The target is a type II toxin-antitoxin system RelE/ParE family toxin from Streptomyces.

Target sequence: MSRRRLQYAPPADQARDAMETALRTRFDAGMRRLADDPYGHGSAAIDKDRERREATVAGVVIRYYVSESVLTVTVVRIVYF

Starting nanobody (VHH), numbered sequentially along the chain: QVQLVESGGGLVQPGGSLRLSCAASGFSFSDSNVVYTGWFRQAPGQGLEAVAAIAGITGATYYADSVKGRFTISRDNSKNTLYLQMNSLRAEDTAVYYCAAAIESDDDGRNLEYYWGQGTLVTVSS

This is the structural model for those sequences.
């Protein structure tokens, strides 16, 4: 059984690419941990949809989907100030 | 239409306290399309600095290192207001403070819109 793949929708991918190198390094490390436990501590469901989630990784707010049928975590929103 | 209006700025001595308020209209801070809300500041001759923010669903907070332990962000959904409690103020905290919100668009949910208030001046001076 494979661990969940991370993928980024285009707007999220662009926001990730725009991060300063130090932030992106910490963010990527945190995202690997999130993919291993996408329902874990610090994550919350949006609008009672267990598979639509929000979390904070390295001070960056993300919104993402978890698909168990194809074992993916798809990041659709990245917001940092 | 979305508006953010800051208040509570003013002149204060070093070591003093101020509480900033940001009243929102046209949306609720409790709406699930609100992703992140927070405070930025801009000192004279400087760029814009993120000060503190709060995540829309989880309520997780972020603080710049320069303000950790001194500033507290909070929101009161019943008053639709975001707050910044500023304690132990220093001269380097002098800036115009802006309230901001990142909100997902209602049209198709694919767009993220950023809204800003007009700012409130905080001056920390002897």
């Amino acid at each position: 059984m494979s661990r969940r793949r991370l993928q980024y929708a285009p707007p999220a991918d662009q926001a990730r690419d725009a991060m300063e190198t130090a932030l992106r390094t910490r963010f990527d490390a945190g995202m690997r941990r999130l993919a291993d436990d996408p329902y874990g501590h610090g994550s919350a469901a949006i609008d009672k949809d267990r598979e639509r989630r929000e979390a904070t990784v390295a001070g960056v707010v993300i919104r993402y989907y978890v698909s168990e049928s194809v074992l993916t975590v798809t990041v659709v929103r990245i917001v940092y100030f | 239409q979305v508006q953010l209006v800051e208040s509570g700025g003013g002149l204060v001595q070093p070591g003093g306290s101020l509480r900033l308020s940001c009243a929102a209209s046209g949306f609720s801070f409790s709406d699930s399309n609100v992703v992140y809300t927070g405070w930025f500041r801009q000192a004279p001759g400087q760029g814009l600095e993120a000060v503190a923010a709060i995540a829309g669903i989880t309520g997780a907070t972020y603080y710049a290192d320069s303000v950790k332990g001194r500033f507290t962000i909070s929101r009161d959904n019943s008053k639709n207001t975001l707050y910044l409690q500023m304690n132990s103020l220093r001269a380097e905290d002098t800036a115009v403070y802006y309230c901001a919100a990142a909100i997902e668009s209602d049209d198709d949910g694919r767009n993220l819109e950023y809204y800003w208030g007009q700012g409130t001046l905080v001056t920390v001076s002897s």

All structures and binding outcomes here are computed predictions, untested by experiment.

## Mutant 1: Y36F, G109F

In the binder's CDR1, Y36 hydrogen-bonds to the backbone of target G59 and rests against V61, V79 and F81. G109 in CDR3 makes a backbone hydrogen bond to target R77. With phenylalanine at both positions, predicted binding is about the same as for the starting design.

Both hydrogen bonds go, along with some packing against target V61 and V79. Binder F109 now meets target V76, and binder Y62 meets target F81, which may offset the losses.

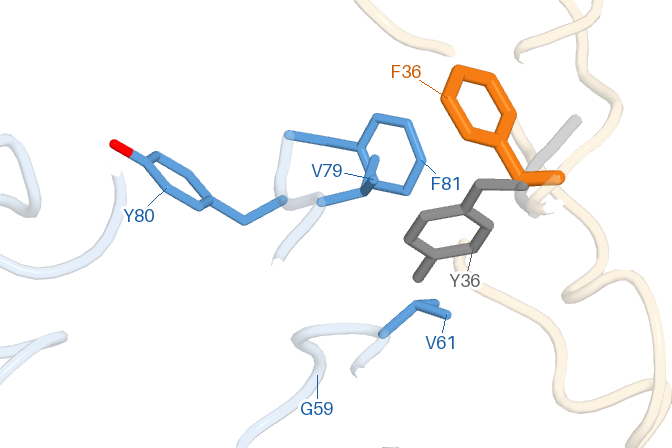
Y36F beside target G59, V61, V79 and F81, with the old side chain gray, the new one orange and target residues blue. Only one of the repeated predictions is pictured each time, with dashes for its possible hydrogen bonds; only those that persist from model to model count as bonds in the text.

## Mutant 2: N33Q, N111R

Binder N33 in CDR1 grazes target R63, and N111 in CDR3 grazes target R77. The mutations make little difference to predicted binding. Neither longer side chain engages further, suggesting that both positions are peripheral, although binder L112 loses its packing against target V79.

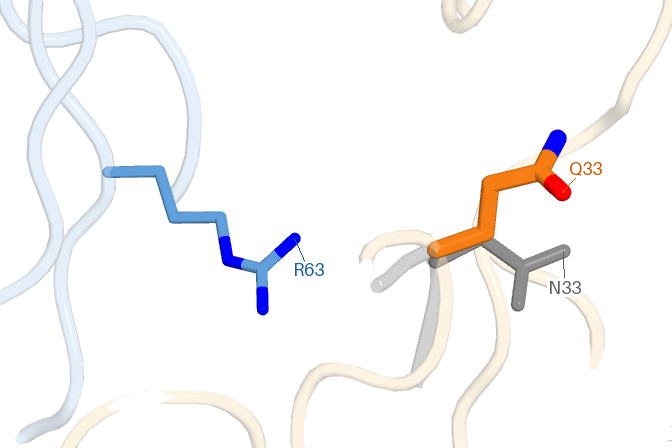
N33Q with target R63.

## Mutant 3: N111K

Binder N111, at the edge of target R77, becomes lysine. Predicted binding is essentially unchanged. The lysine stays just as marginal, which probably explains why a positive charge is tolerated near an arginine. Binder Y62 again picks up target F81, without evident benefit.

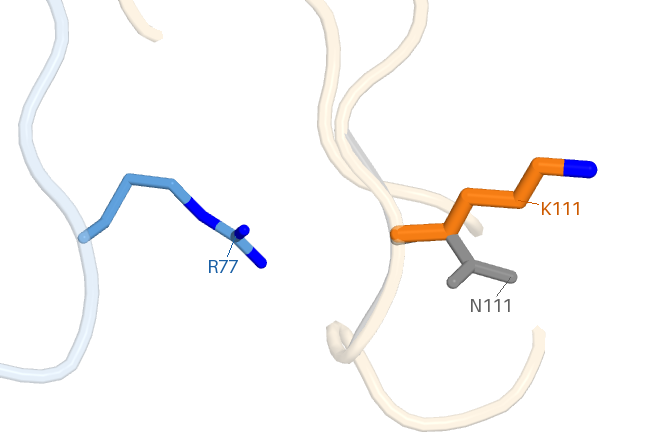
N111K with target R77.

## Mutant 4: E104I, E113K

Both mutations remove a negative charge from CDR3, where E104 forms salt bridges with target R63 and R77 and E113 has no lasting target contact. Predicted binding holds roughly level.

I104 only brushes the arginines, binder G109 loses its bond to target R77, and binder R110 comes near the like-charged target R52. These changes look unfavorable and do not explain the outcome.

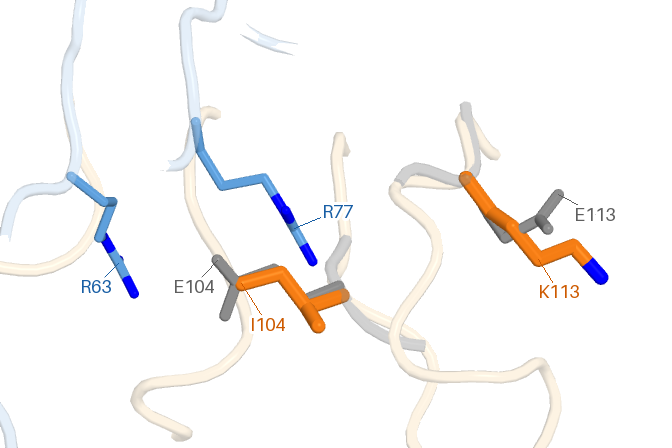
E104I and E113K with target R63 and R77.

## Mutant 5: V34E, G56K

V34 in CDR1 makes a backbone hydrogen bond to target R63, while G56 in CDR2 lightly contacts target E54 and R63. Predicted binding is much weaker, and the nanobody cannot be placed reliably on the target. Long, charged side chains may disturb the backbone contacts of these loops, but either mutation could be responsible.

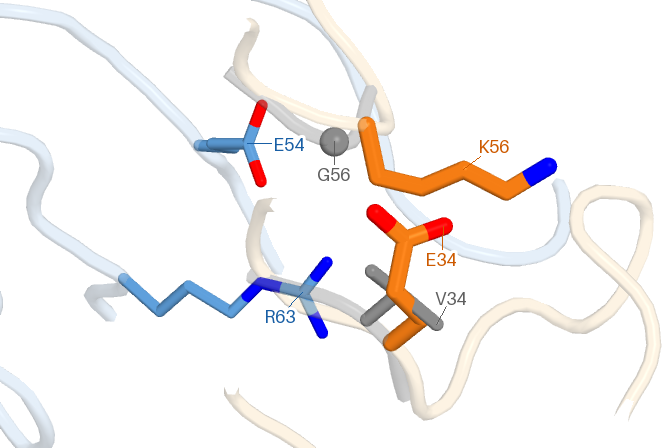
V34E and G56K with target E54 and R63.

## Mutant 6: N111D, L112K

In CDR3, N111 skims target R77, and L112 lies against R77 and V79. This pair makes predicted binding far weaker, leaving no dependable model of the complex. A plausible cause is that K112 replaces a hydrophobic contact with a positive charge beside target R77, though D111 may contribute.

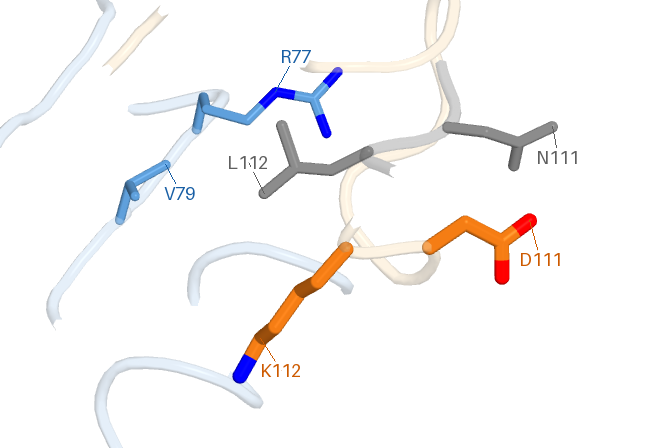
N111D and L112K with target R77 and V79.

## Mutant 7: A60N, E104Y

A60 in CDR2 just reaches target T56, and binder E104 pairs with target R63 and R77. The mutant has much weaker predicted binding and no trustworthy bound arrangement. Mutant 4 tolerates losing the same salt bridges, so the bulk of tyrosine or the change at position 60 is a likelier cause than lost charge alone.

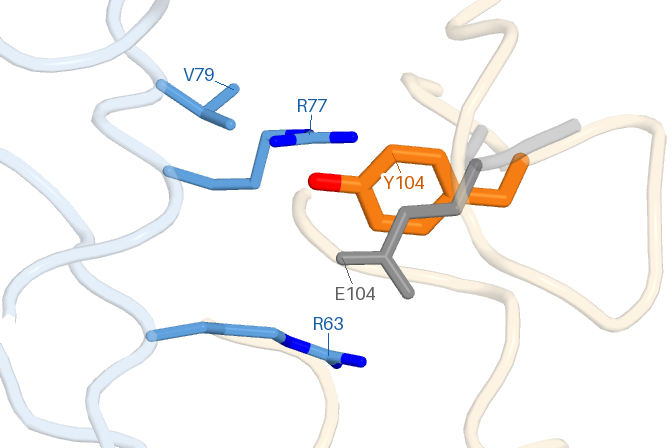
E104Y with target R63, R77 and V79.

## Mutant 8: G56A

This mutation adds a methyl group to binder G56, on the fringe of target E54 and R63. Predicted binding is weaker.

Alanine makes the same faint contacts, but hydrogen bonds disappear elsewhere, from binder Y36 to target G59 and from binder R110 to target R77. Glycine may allow a loop shape or close approach that seats the whole nanobody.

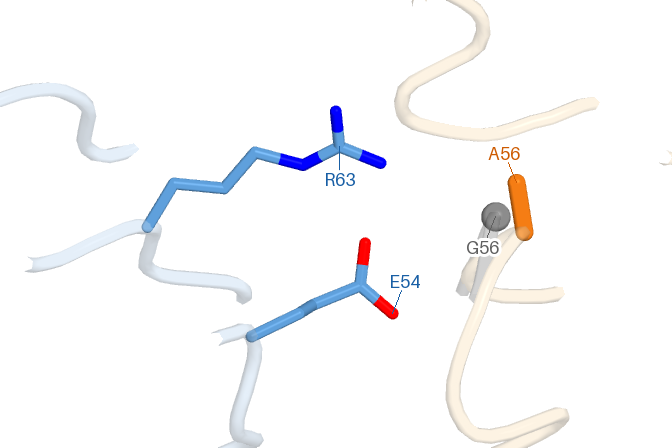
G56A with target E54 and R63.

## Mutant 9: Y114F

Y114 in CDR3, which has only glancing contact with target V79, loses its hydroxyl. There is no appreciable change in predicted binding. F114 remains at the margin, so the hydroxyl appears dispensable. Elsewhere, binder Y62 settles against target F81.

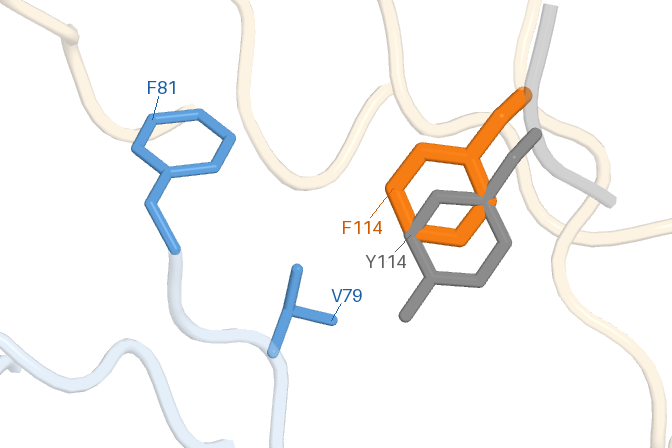
Y114F with target V79 and F81.

## Mutant 10: V34Y

Binder V34, with its backbone hydrogen bond to target R63, becomes tyrosine. Predicted binding is far weaker, and the complex is too uncertain to assign contacts. Together with mutant 5, this suggests that position 34 needs a compact side chain to keep its backbone in place.

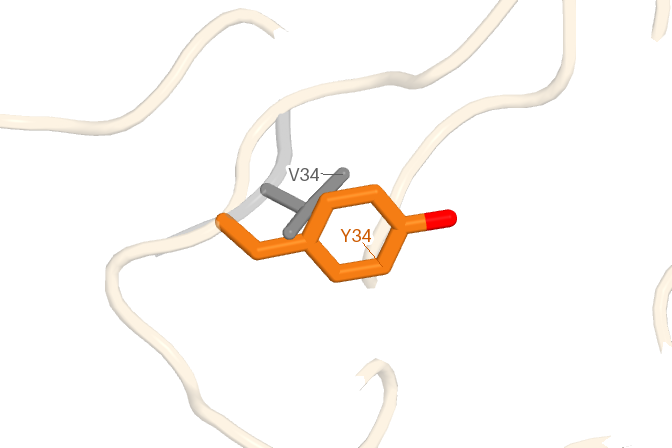
V34Y, with no target residue near enough to be drawn.

## Mutant 11: I57L, A60K

I57 in CDR2 leans against target E54 and makes a backbone hydrogen bond to it, while binder A60 brushes target T56. The result is weaker predicted binding.

L57 keeps those contacts and adds target A44 and I46, and K60 lies along target T56. However, binder T58 loses its side-chain hydrogen bond to target E54. The added packing brings no net gain, and the contacts leave the cause unclear.

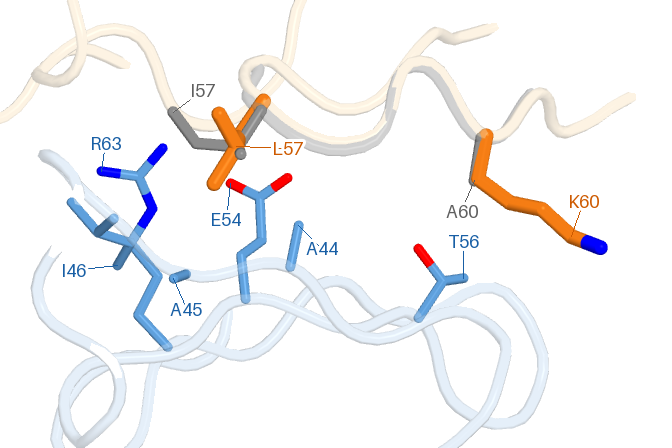
I57L and A60K with target A44, I46, E54 and T56.

## Mutant 12: Y62N

Y62 in CDR2 has no persistent target contact in the starting design. Replacing it with asparagine makes predicted binding stronger, and this mutant becomes the best design so far.

N62 makes slight contact with target G59, so a smaller polar residue may fit better beside that loop. Binder T58 again loses its side-chain bond to target E54, which therefore seems nonessential.

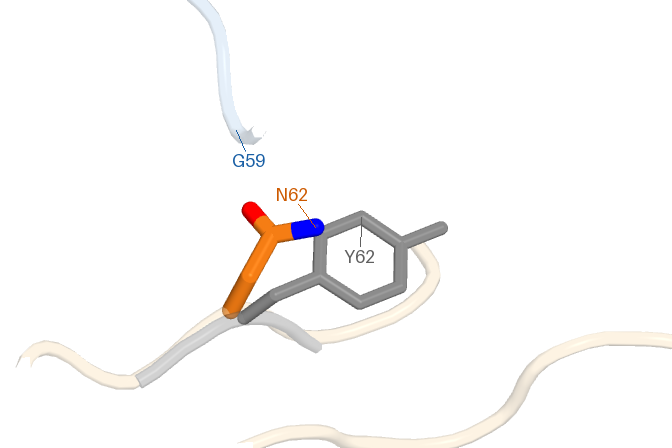
Y62N with target G59.

## Mutant 13: Y36A, A53W

In the best design so far, binder Y36 hydrogen-bonds to the backbone of target G59 and contacts V61, V79, Y80 and F81. A53 in CDR2 also touches target F81. Predicted binding is stronger with the pair, and both mutations are carried forward alongside Y62N.

W53 takes over the hydrogen bond and sits against target G59 and F81, while A36 retains contact with F81. The large aromatic effectively moves from CDR1 to CDR2. Alanine probably makes room for tryptophan, though neither mutation is tested alone.

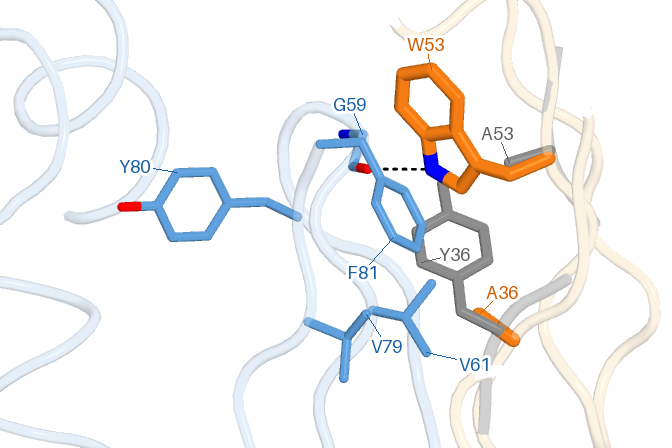
Y36A and A53W with target G59, V61, V79, Y80 and F81.

## Mutant 14: I57R, L112E

Binder I57 now contacts target I46 as well as E54, and binder L112 covers target R77 and V79. With both made charged, predicted binding is weaker than for the best design so far.

R57 keeps hold of target E54 and gains a hydrogen bond to the backbone of A45, but leaves I46. E112 retains only target V79 and forms no salt bridge with R77. Lost nonpolar packing at either site may outweigh the new bond.

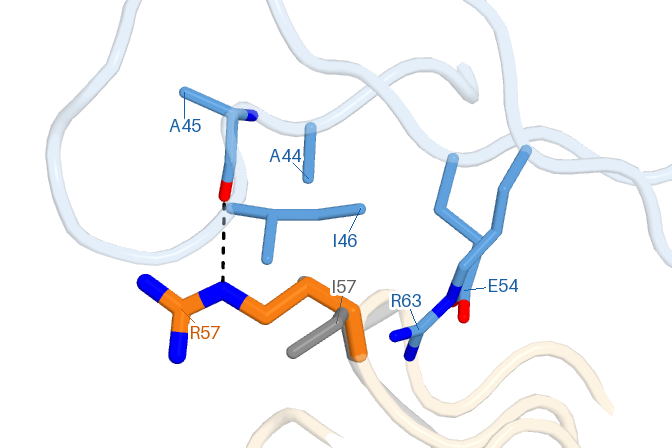
I57R with target A45, I46 and E54.

## Mutant 15: V35E, I57Y

V35 in CDR1 nestles among target R63, R77 and V79, and binder I57 rests on target I46 and E54. Predicted binding comes out much weaker.

The contacts alone would suggest otherwise. E35 adds a salt bridge to target R77, Y57 reaches target A44 and bonds to the backbone of D47, and binder T58 regains its bond to target E54. Burying a carboxylate or accommodating the ring may cost more than these interactions return.

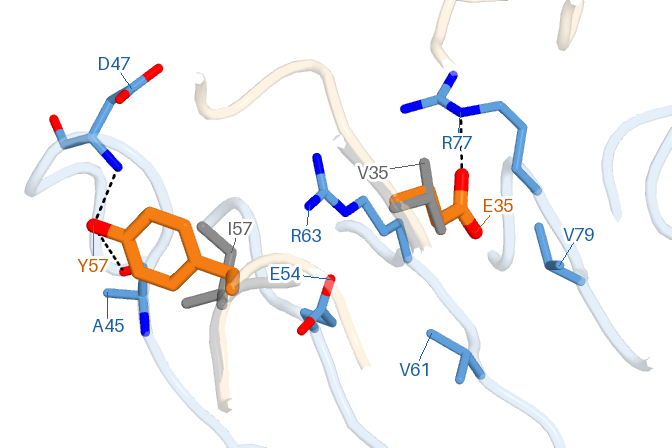
V35E and I57Y with target D47, E54, R63, R77 and V79.

## Mutant 16: N111W

Tryptophan replaces binder N111, which only skirts target R77. Predicted binding stays about where it was. Even this large ring gains no firm contact, consistent with a side chain that points mostly into solvent.

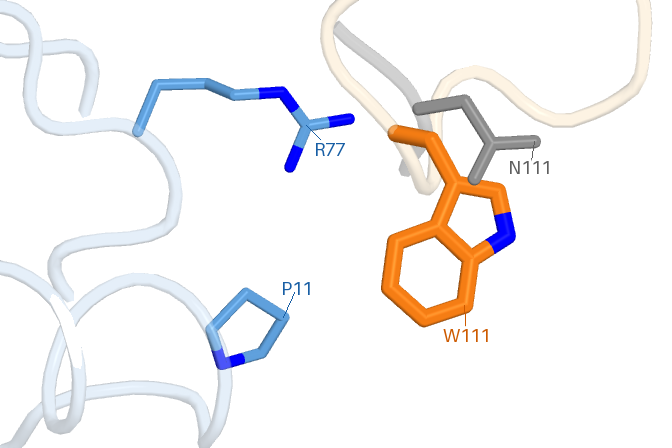
N111W with target P11 and R77.

## Mutant 17: A100I, E113Y

Neither A100 nor E113, both in CDR3, is in steady contact with the target. The pair gives stronger predicted binding and joins the best design so far.

I100 just reaches target F81, and Y113 stays clear of the interface. Isoleucine may fill space near F81, or either mutation may stabilize CDR3, but the contacts explain little.

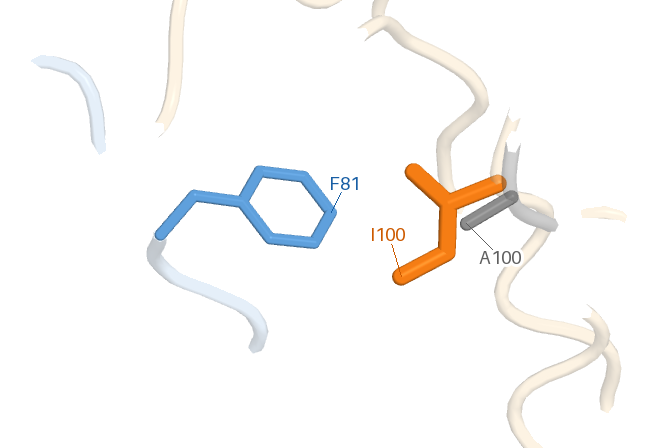
A100I with target F81.

## Mutant 18: S105D, N111K

In CDR3, S105 makes no sustained target contact and N111 grazes target R77. Predicted binding is comparable to that of the best design so far. D105 finds no partner and K111 remains peripheral, so both charges are probably exposed to solvent.

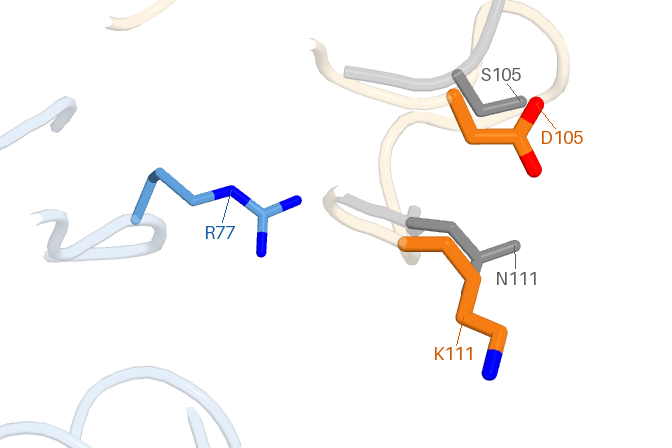
S105D and N111K with target R77.

## Mutant 19: E104W, L112W

Binder E104 now forms salt bridges with target R52, R63 and R77, while binder L112 lies across target R77 and V79. Tryptophan at both positions makes predicted binding much weaker.

W112 keeps leucine's partners, but W104 merely rests against target R77. Lost charge pairing and crowding by the rings are both plausible causes, and the mutations' effects cannot be separated.

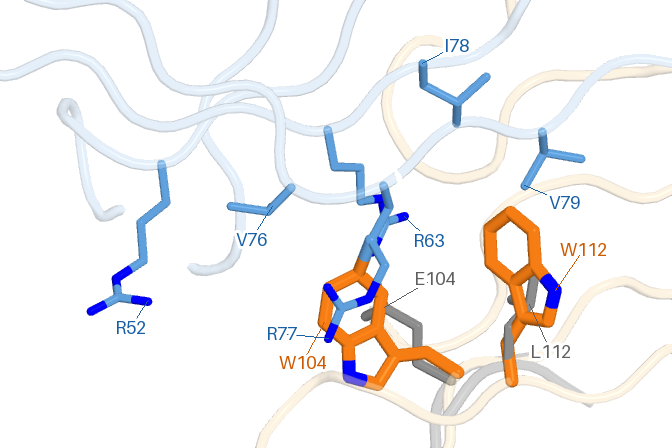
E104W and L112W with target R52, R63, R77 and V79.

## The resulting design

The best design overall is mutant 17, carrying Y36A, A53W, Y62N, A100I and E113Y. Its predicted binding is much stronger than that of the starting nanobody, and its interface is modelled with confidence.

Final sequence: QVQLVESGGGLVQPGGSLRLSCAASGFSFSDSNVVATGWFRQAPGQGLEAVAWIAGITGATNYADSVKGRFTISRDNSKNTLYLQMNSLRAEDTAVYYCIAAIESDDDGRNLYYYWGQGTLVTVSS

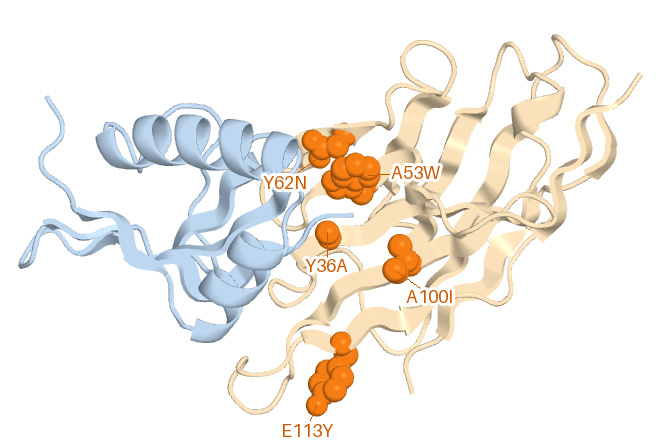
The whole final complex, with the target pale blue, the binder pale orange and side chains that differ from the start as orange spheres.

## What the predictions favor

Around target F81, the predictions favor a hydrophobic surface, supplied by binder A36, W53 and the framework residues F40 and A50. A small residue at 36 paired with tryptophan at 53 does better than the original arrangement and preserves the hydrogen bond to target G59. Asparagine is preferred to tyrosine at nearby binder position 62, and I100 with Y113 helps as a pair.

Along target R63, R77 and V79, the favored binder has aliphatic side chains at 35 and 112. Its E104 complements target R52, R63 and R77, although isoleucine is tolerated there alongside E113K in the starting design. Backbone hydrogen bonds run from binder V34 to target R63, from I57 and T58 to target E54, and from G109 to target R77. Binder S32 also bonds to target D47, and A55 contacts target V61.

The clearest changes to avoid are tyrosine at binder position 34 and even a small side chain in place of G56. Paired mutations also argue, less directly, against charge at 34, 35 or 112, large aromatics at 104, and replacing I57 or A60. Position 111 accepts lysine, arginine or tryptophan without gain. Overall, the predictions favor keeping compact residues around the backbone contacts and refining the fit near target G59 and F81.